Mutating a minibinder against an AAA family ATPase

The starting design is a helical minibinder of 74 residues, modelled with its first helix lying along an AAA family ATPase from Gammaproteobacteria.

Target sequence, possibly one domain of the protein: MVTPALSLADLGPRICILGPSNSGKSTLAHAIAHKTALPLVHLDQLYHLPNTHWQARGEAEFLQLHQAAIAEHRWVMDGNYVRCLPDRLARATGLILLEISTTRSVLRYFRRTLLDAQRVGGVVAAGQQERISWEMLRYLLLYTRSKQPRNREMFASWQQPKLLLSSAAELQACYQAWGLTR

Starting binder: PSLRALFAAQRIRRMFLDGLTPEEILRIMRELEGPAAYDRYKDMLLSGAPPREFLARYLRDNGFSDAQVERILR

Computed backbone of the complex, before any changes:
């Protein structure tokens, strides 16, 4: 079993969690918040109007909510938003970066898109499955190449407690070592 | 209106939500859809258009009616 390099206490009272959608970052953030009694903040809930999937708040409103959230003394925050990342890092005491890709992420992406197609009706699917699959695979590769180097440079330059989780095994080891429940 | 375009729109939405910059989104769009897509969307993305407005334009450019766009982007 691989033991993480840091204890949960080493990460301090303001923990920033970054990673791809469906990498497990929200679940990890919830588990950490539960264990430590730190307030949990999901950036996607600040980004969108309540109970919407496609409706972002106005930029000024989102920024005000974001700045208010990071001003608190204690939090666990998951979310990627690059525009606000410097402000989060200026407040954070600990950083967790997830670079995990899973089959579950791919299946959730497909399921969500098919549900959207059902909502509109009349969408033509004939002869598109191969192109859709190829575009999805290429997107995942490009997304990793586009975001991973910048996140790795940011991670390398971060001078406070930090942890990189690059596999499901490493993530599981954190759950075990820190006594987290899913 | 095509299923491919819905997959692409959901992908673009995820890129906005995950905090990719307009430049990163354009780079990925260029690689997946070609330089014509880059040229078509460059000014709108770099000017900071709201994500919903960008996604609505993307869907209309790919053959969705205004009614379909409103139904999708709820």
């Amino acid at each position: 079993m691989v033991t993480p390099a840091l204890s949960l206490a080493d990460l301090g009272p303001r923990i920033c969690i970054l990673g791809p959608s469906n990498s497990g970052k929200s679940t990890l953030a919830h588990a950490i918040a539960h264990k430590t009694a730190l307030p949990l903040v999901h950036l996607d809930q600040l980004y969108h109007l309540p109970n919407t999937h496609w409706q972002a708040r106005g930029e000024a409103e989102f920024l005000q909510l974001h700045q208010a959230a990071i001003a608190e003394h204690r939090w666990v925050m998951d979310g990627n938003y690059v525009r606000c990342l410097p402000d989060r890092l200026a407040r954070a005491t600990g950083l967790i970066l997830l670079e995990i890709s899973t089959t579950r992420s791919v299946l959730r992406y497909f399921r969500r898109t098919l549900l959207d197609a059902q909502r509109v009706g009349g969408v033509v699917a004939a002869g598109q499955q191969e192109r859709i699959s190829w575009e999805m695979l290429r997107y995942l590769l490009l997304y990793t190449r586009s975001k991973q180097p910048r996140n790795r440079e940011m991670f390398a330059s971060w001078q406070q407690p930090k942890l990189l989780l690059s596999s499901a095994a490493e993530l599981q080891a954190c759950y075990q070592a820190w006594g987290l429940t899913r | 209106p095509s299923l491919r375009a819905l997959f692409a729109a959901q992908r673009i939405r995820r890129m906005f939500l995950d905090g990719l910059t307009p430049e990163e989104i354009l780079r990925i769009m260029r690689e997946l859809e070609g330089p014509a897509a880059y040229d078509r969307y460059k000014d709108m993305l770099l000017s900071g258009a709201p994500p919903r407005e960008f996604l609505a334009r993307y869907l209309r450019d790919n053959g969705f009616s205004d009614a379909q766009v409103e139904r999708i982007l709820r």

The binder's first helix runs from the target's Val124, past Tyr109 and Tyr139, to Asn80 and Tyr143. Its second helix meets the target's Arg138, Leu142 and Arg150, while its fourth and fifth gather around the target's Trp54. All structures and binding effects here are computed rather than measured, and they may be mistaken. Each step makes one mutation in the binder and compares it with the reference, the best design up to that point.

Step 1. Q: What does R11T do in the binder's first helix? A: The predicted effect is positive, and this design becomes the reference. Arg11 rests against the target's Tyr139, whereas Thr11 touches both Tyr139 and Tyr143. Nearby, the binder's Leu3 and Arg4 pick up the target's Met136. A short, uncharged side chain may fit beside these rings better than a long, charged one, letting the helix settle.

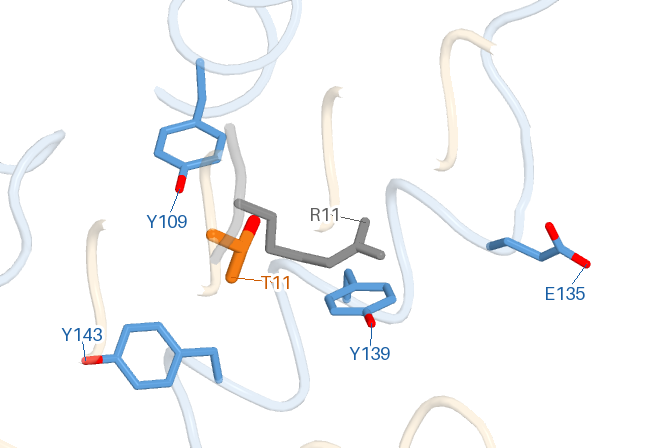
R11T with the target's Tyr109, Glu135, Tyr139 and Tyr143; close-ups show the old side chain in gray, the new one in orange and target residues in blue. In every panel, a dashed line is a polar contact in that particular model; some don't hold up in repeat predictions, and the text doesn't count them.

Step 2. Q: How does R14K, further along that helix, compare? A: It comes out behind in the prediction and is dropped. In the reference, Arg14 lies against the target's Ser21 and Tyr143 and forms a salt bridge with Asp44. The lysine variant has no reliably modelled placement. Since lysine keeps the charge, arginine's reach and flat, hydrogen-bonding tip may be what counts.

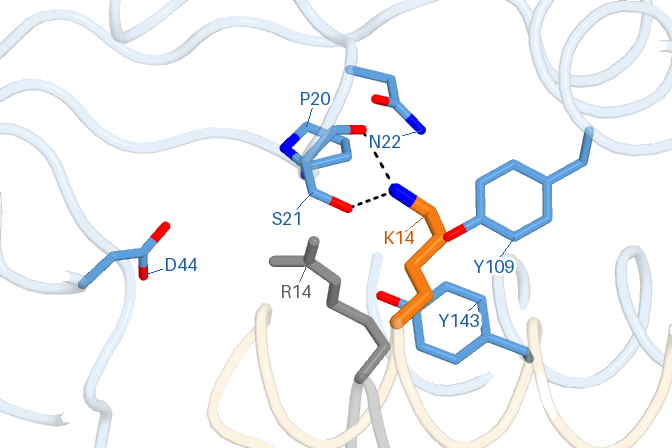
R14K with the target's Ser21, Asp44, Tyr109 and Tyr143.

Step 3. Q: What follows from R74L at the binder's C-terminus? A: The prediction is essentially unchanged, so the reference stays. Arg74 only grazes the target's His53 and Trp54, and Leu74 brushes these and Arg119 just as lightly. This side chain seems too peripheral for the swap to matter.

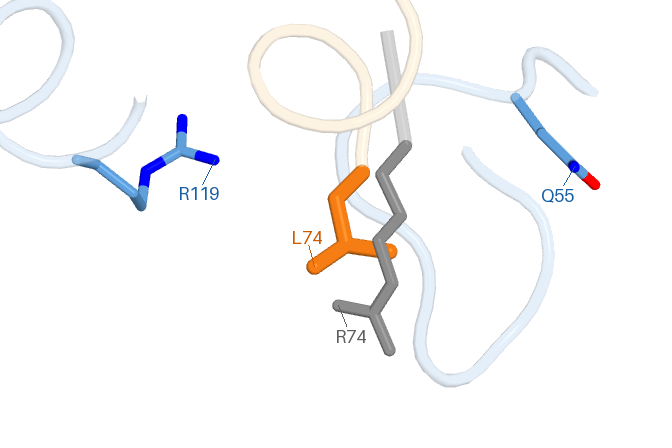
R74L with the target's Gln55 and Arg119.

Step 4. Q: How does E24Y fare in the second helix? A: It is a predicted loss and is set aside. Glu24 forms a salt bridge with the target's Arg150. Tyr24 instead leans on the target's Ser146 and hydrogen-bonds to it, and the binder's Ile28 loses touch with the target's Tyr143. The neutral hydrogen bond apparently does not repay the lost charge pair.

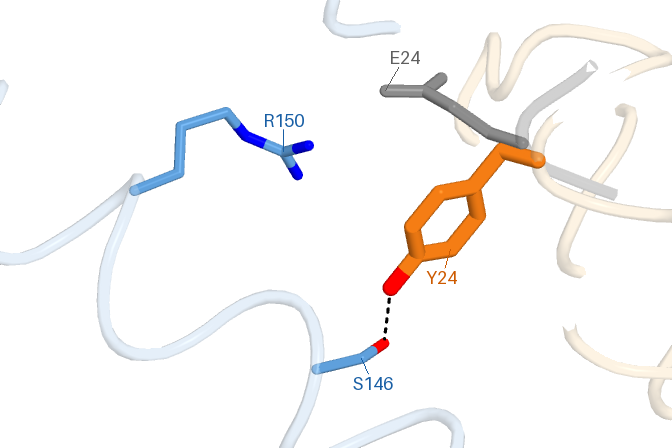
E24Y with the target's Ser146 and Arg150.

Step 5. Q: What happens with M15F in the first helix? A: The variant is expected to be a much weaker binder and is not kept. Met15 sits against the target's Tyr143, but with Phe15 the complex cannot be modelled with confidence. Both side chains are hydrophobic, so shape is the likely problem: methionine can bend into a space that a rigid ring may not fit.

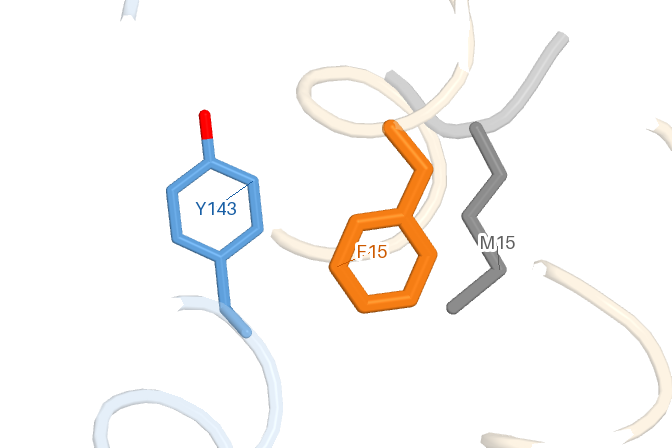
M15F with the target's Tyr143.

Step 6. Q: What is the effect of L3Q, near the N-terminus? A: It comes out level in the prediction, and the reference stands. Leu3 contacts the target's Thr113, Leu114 and Met136. Gln3 keeps Met136 and trades the others for Val124 and Gln129. This end of the helix seems to have room for a polar side chain to find other partners.

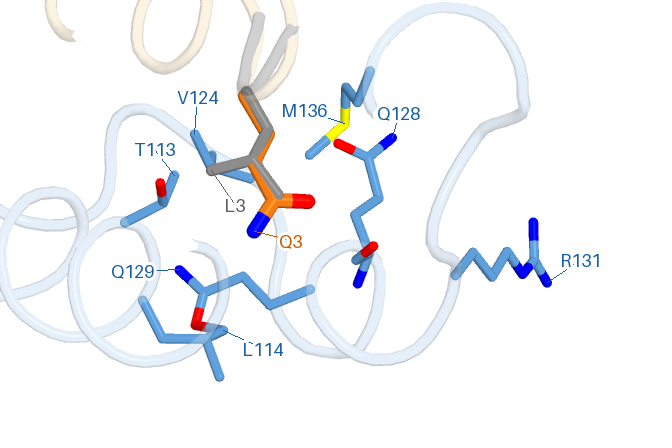
L3Q with the target's Thr113, Leu114, Val124, Gln129 and Met136.

Step 7. Q: Where does D18Q, at the far end of the first helix, leave the design? A: It falls far behind in the prediction and is discarded. Asp18 hydrogen-bonds to the target's Asn80 and Tyr143 and forms a salt bridge with Lys147, while its backbone bonds to that of the target's Tyr81 and Val82. The glutamine variant has no dependable placement. Glutamine is both longer and neutral, and either difference could upset this network.

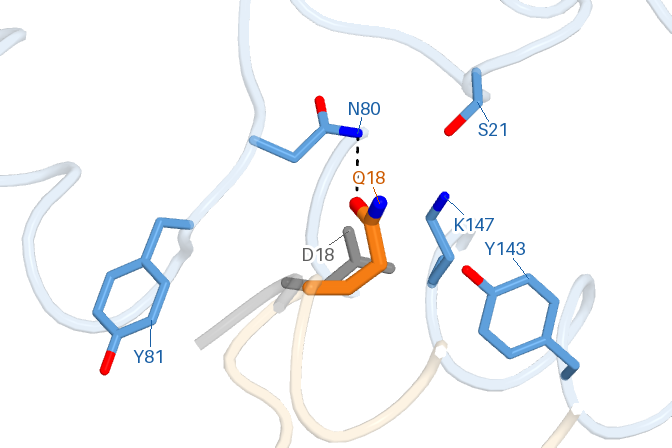
D18Q with the target's Asn80, Tyr81, Tyr143 and Lys147.

Step 8. Q: What does L32A do in the second helix? A: It brings a predicted gain and joins R11T in the reference. Leu32 touches the target's Arg138, Tyr139 and Leu142. Ala32 gives up Leu142 but keeps the others, along with a backbone hydrogen bond to Arg138. The binder's Ile12 and Met15 now reach the target's Tyr139, which suggests that trimming the leucine lets the first helix close around that ring.

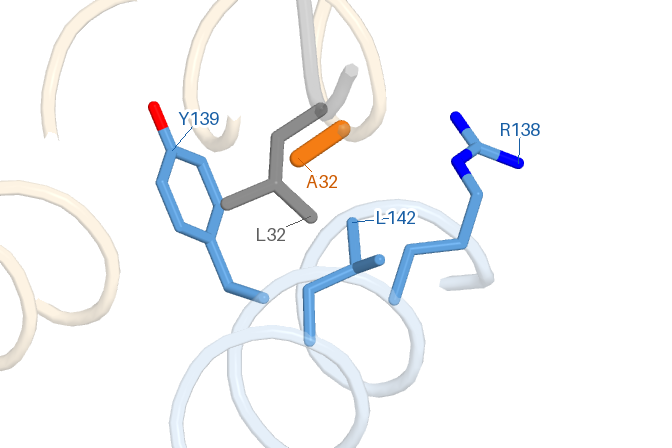
L32A with the target's Arg138, Tyr139 and Leu142.

Step 9. Q: How does the neighbouring mutation E31N turn out? A: The predicted effect is strongly negative, so Glu31 stays. Glu31 lies against the target's Leu142, whereas Asn31 meets Glu135 and the binder shifts on the target. The binder's Arg4 loses its salt bridge with that same Glu135, and Leu3 leaves the target's Thr113. Glutamate's extra length or its charge may help hold the original alignment.

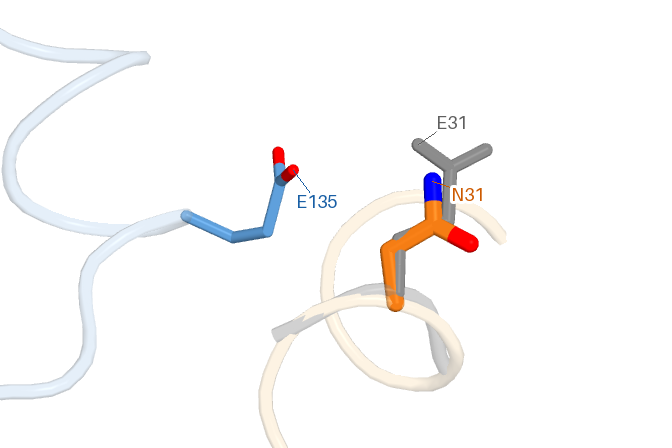
E31N with the target's Glu135, the old binder laid onto the new pose.

Step 10. Q: What comes of M15Y? A: It is a large predicted loss and is not carried forward. Met15 now lies against the target's Tyr139 and Tyr143. Tyr15 keeps both and adds a hydrogen bond to the backbone of Tyr139, while the binder's Glu33 parts from the target's Glu135. These contacts do not explain the loss, but together with M15F the result suggests that an aromatic ring is too bulky or stiff here.

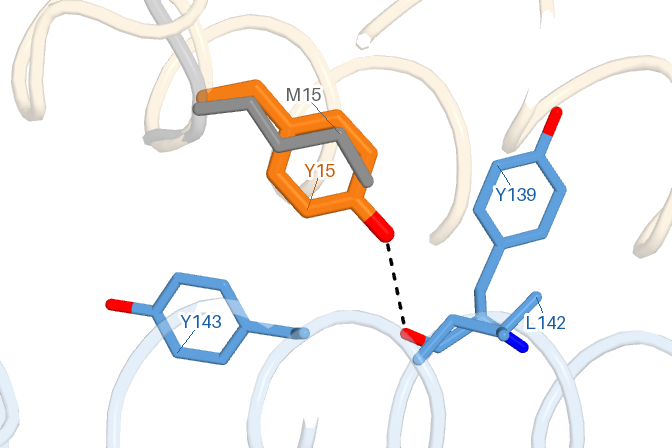
M15Y with the target's Tyr139, Leu142 and Tyr143.

Step 11. Q: What difference does L17I make in the first helix? A: This variant is expected to be a weaker binder, and the reference keeps its leucine. Leu17 rests on the target's Tyr47, and Ile17 extends that contact to Asp44 and His48. Elsewhere, however, the binder's Ile28, Met29 and Ala32 lose the target's Leu142, Tyr139 and Arg138, respectively. Isoleucine branches nearer the backbone and may tilt the binder at the second helix's expense.

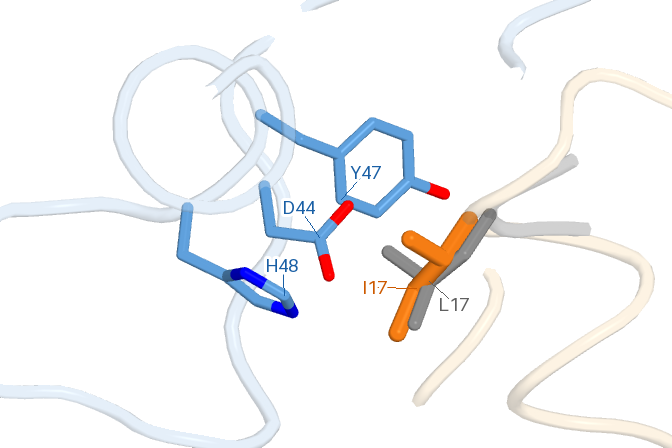
L17I with the target's Asp44, Tyr47 and His48.

Step 12. Q: How does L73T fare in the fifth helix? A: It comes out ahead in the prediction and is added to the reference. Leu73 and Thr73 both sit against the target's Trp54. The binder's Ala9 now joins them there, and its Arg14 and Leu17 reach the target's Tyr109 and His48, although the second helix loses some contact. Threonine's compact shape may let the first helix draw closer.

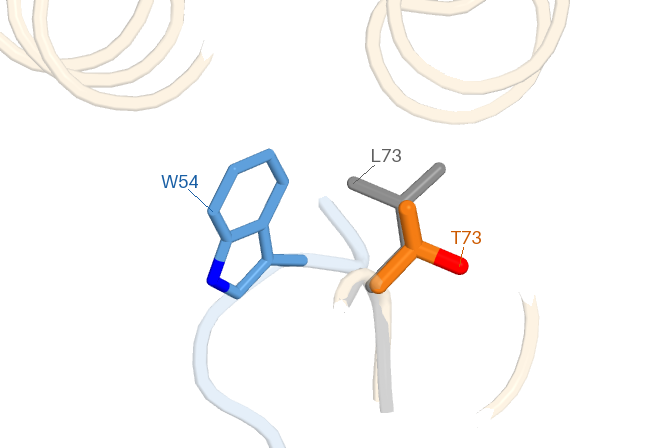
L73T with the target's Trp54.

Step 13. Q: And T73I, at the same position? A: The predicted effect is neutral, so threonine remains. Ile73 lies on the target's Trp54 as Thr73 does. The binder's Leu20 gains contact with the target's Lys147, while its Arg74 loses a backbone hydrogen bond to the target's Gln55. The hydroxyl appears dispensable. Unlike leucine, threonine and isoleucine both branch at the beta carbon, and that may be the useful feature.

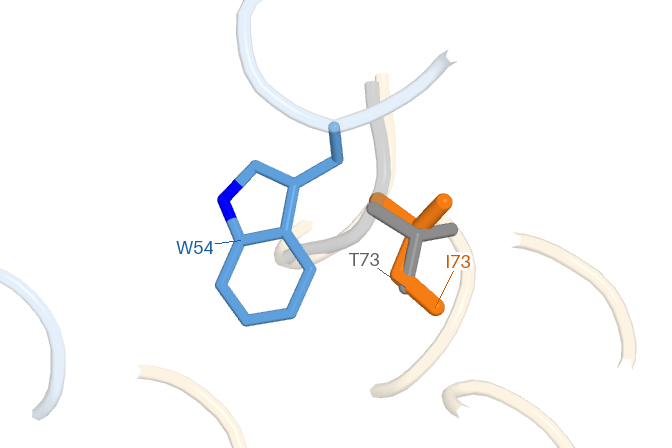
T73I with the target's Trp54.

Step 14. Q: What does D18L do? A: The design drops far behind in the prediction, and the mutation is rejected. Leu18 still touches the target's Asn80 and Lys147 and keeps the backbone bond with Val82. Its hydrocarbon side chain, though, cannot make aspartate's hydrogen bonds to Asn80 and Tyr143 or its salt bridge with Lys147. Merely filling this polar site seems insufficient.

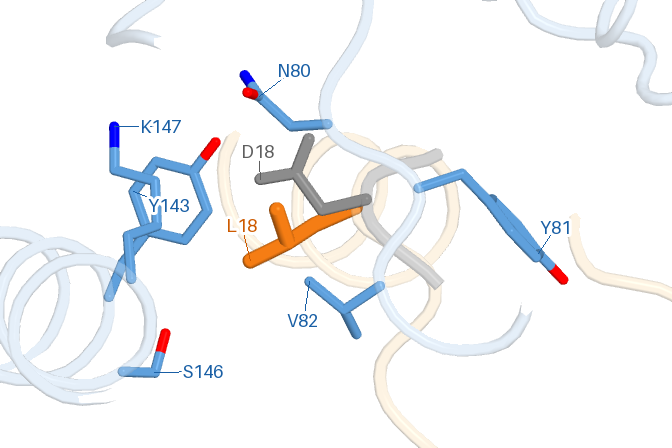
D18L with the target's Asn80, Val82, Tyr143 and Lys147.

Step 15. Q: How does D18N compare with the reference? A: The predicted loss is large, and Asp18 is retained. Asn18 has nearly the same shape and preserves the hydrogen bonds to the target's Asn80, Tyr143 and Val82. It loses the salt bridge with Lys147 and the close fit against Lys147 and Tyr143. Glutamine, leucine and asparagine all lack the negative charge, which points to it as the feature this site needs.

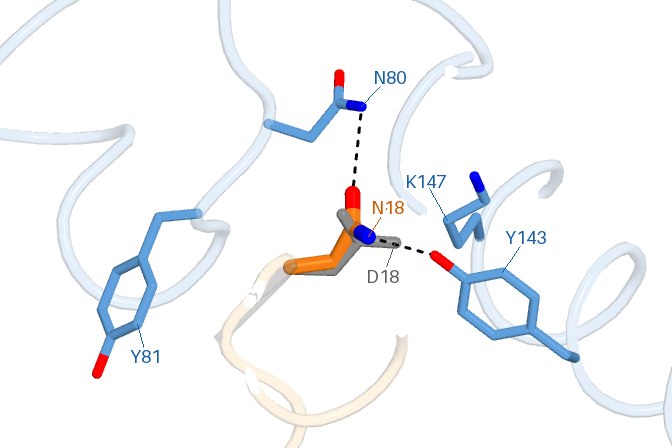
D18N with the target's Asn80, Tyr143 and Lys147.

Step 16. Q: What is the result of P51F in the fourth helix? A: The predicted effect is strongly negative, and the reference is unchanged. Pro51 sits against the target's Ala56, whereas Phe51 only skims Trp54. The binder's Arg52 gains contact with that tryptophan, but its Ala9 and Gln10 lose theirs. The large ring, or the loss of proline's backbone rigidity, probably disturbs how the helices gather there.

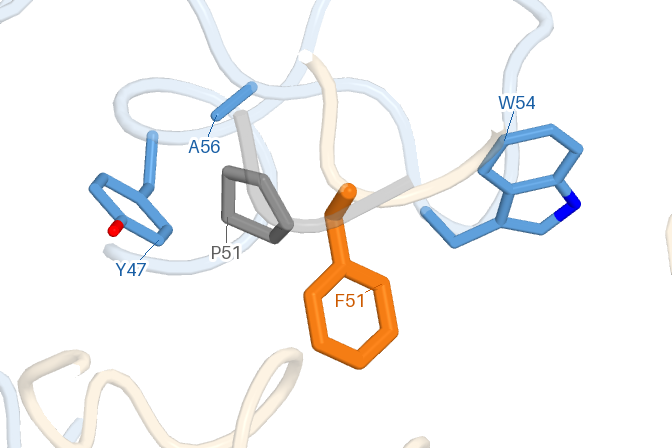
P51F with the target's Tyr47, Trp54 and Ala56.

The best design overall is the one from step 12, carrying R11T, L32A and L73T. It comes out far ahead of the start in the prediction, with a confidently modelled interface.

Final binder: PSLRALFAAQTIRRMFLDGLTPEEILRIMREAEGPAAYDRYKDMLLSGAPPREFLARYLRDNGFSDAQVERITR

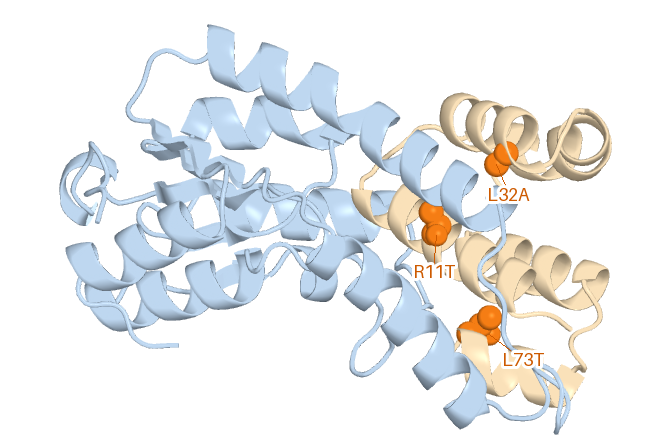
The whole final complex, with the target in pale blue, the binder in pale orange and side chains that differ from the start as orange spheres.

What does this target want from a binder? The predictions favor a first helix seated closely against the target's Tyr109, Tyr139 and Tyr143. The binder's Phe7 fills a largely hydrophobic patch there, and Arg4 pairs with the target's Glu135, though neither is mutated in these steps. Around the target's Tyr139, the preference is for small side chains, Thr11 and Ala32, with flexible Met15 between the tyrosines. Around the target's Trp54, it is for proline at binder position 51 and a beta-branched residue at 73.

Among charged residues, the predictions favor Asp18 facing the target's Lys147, Glu24 facing Arg150, and Glu31 beside Leu142. They also prefer arginine to lysine at binder position 14 and leucine to isoleucine at 17, while positions 3 and 74 tolerate the swaps tried. The changes to avoid, as predicted, are aromatic rings at 15, 24 or 51, asparagine at 31, and any loss of the negative charge at 18.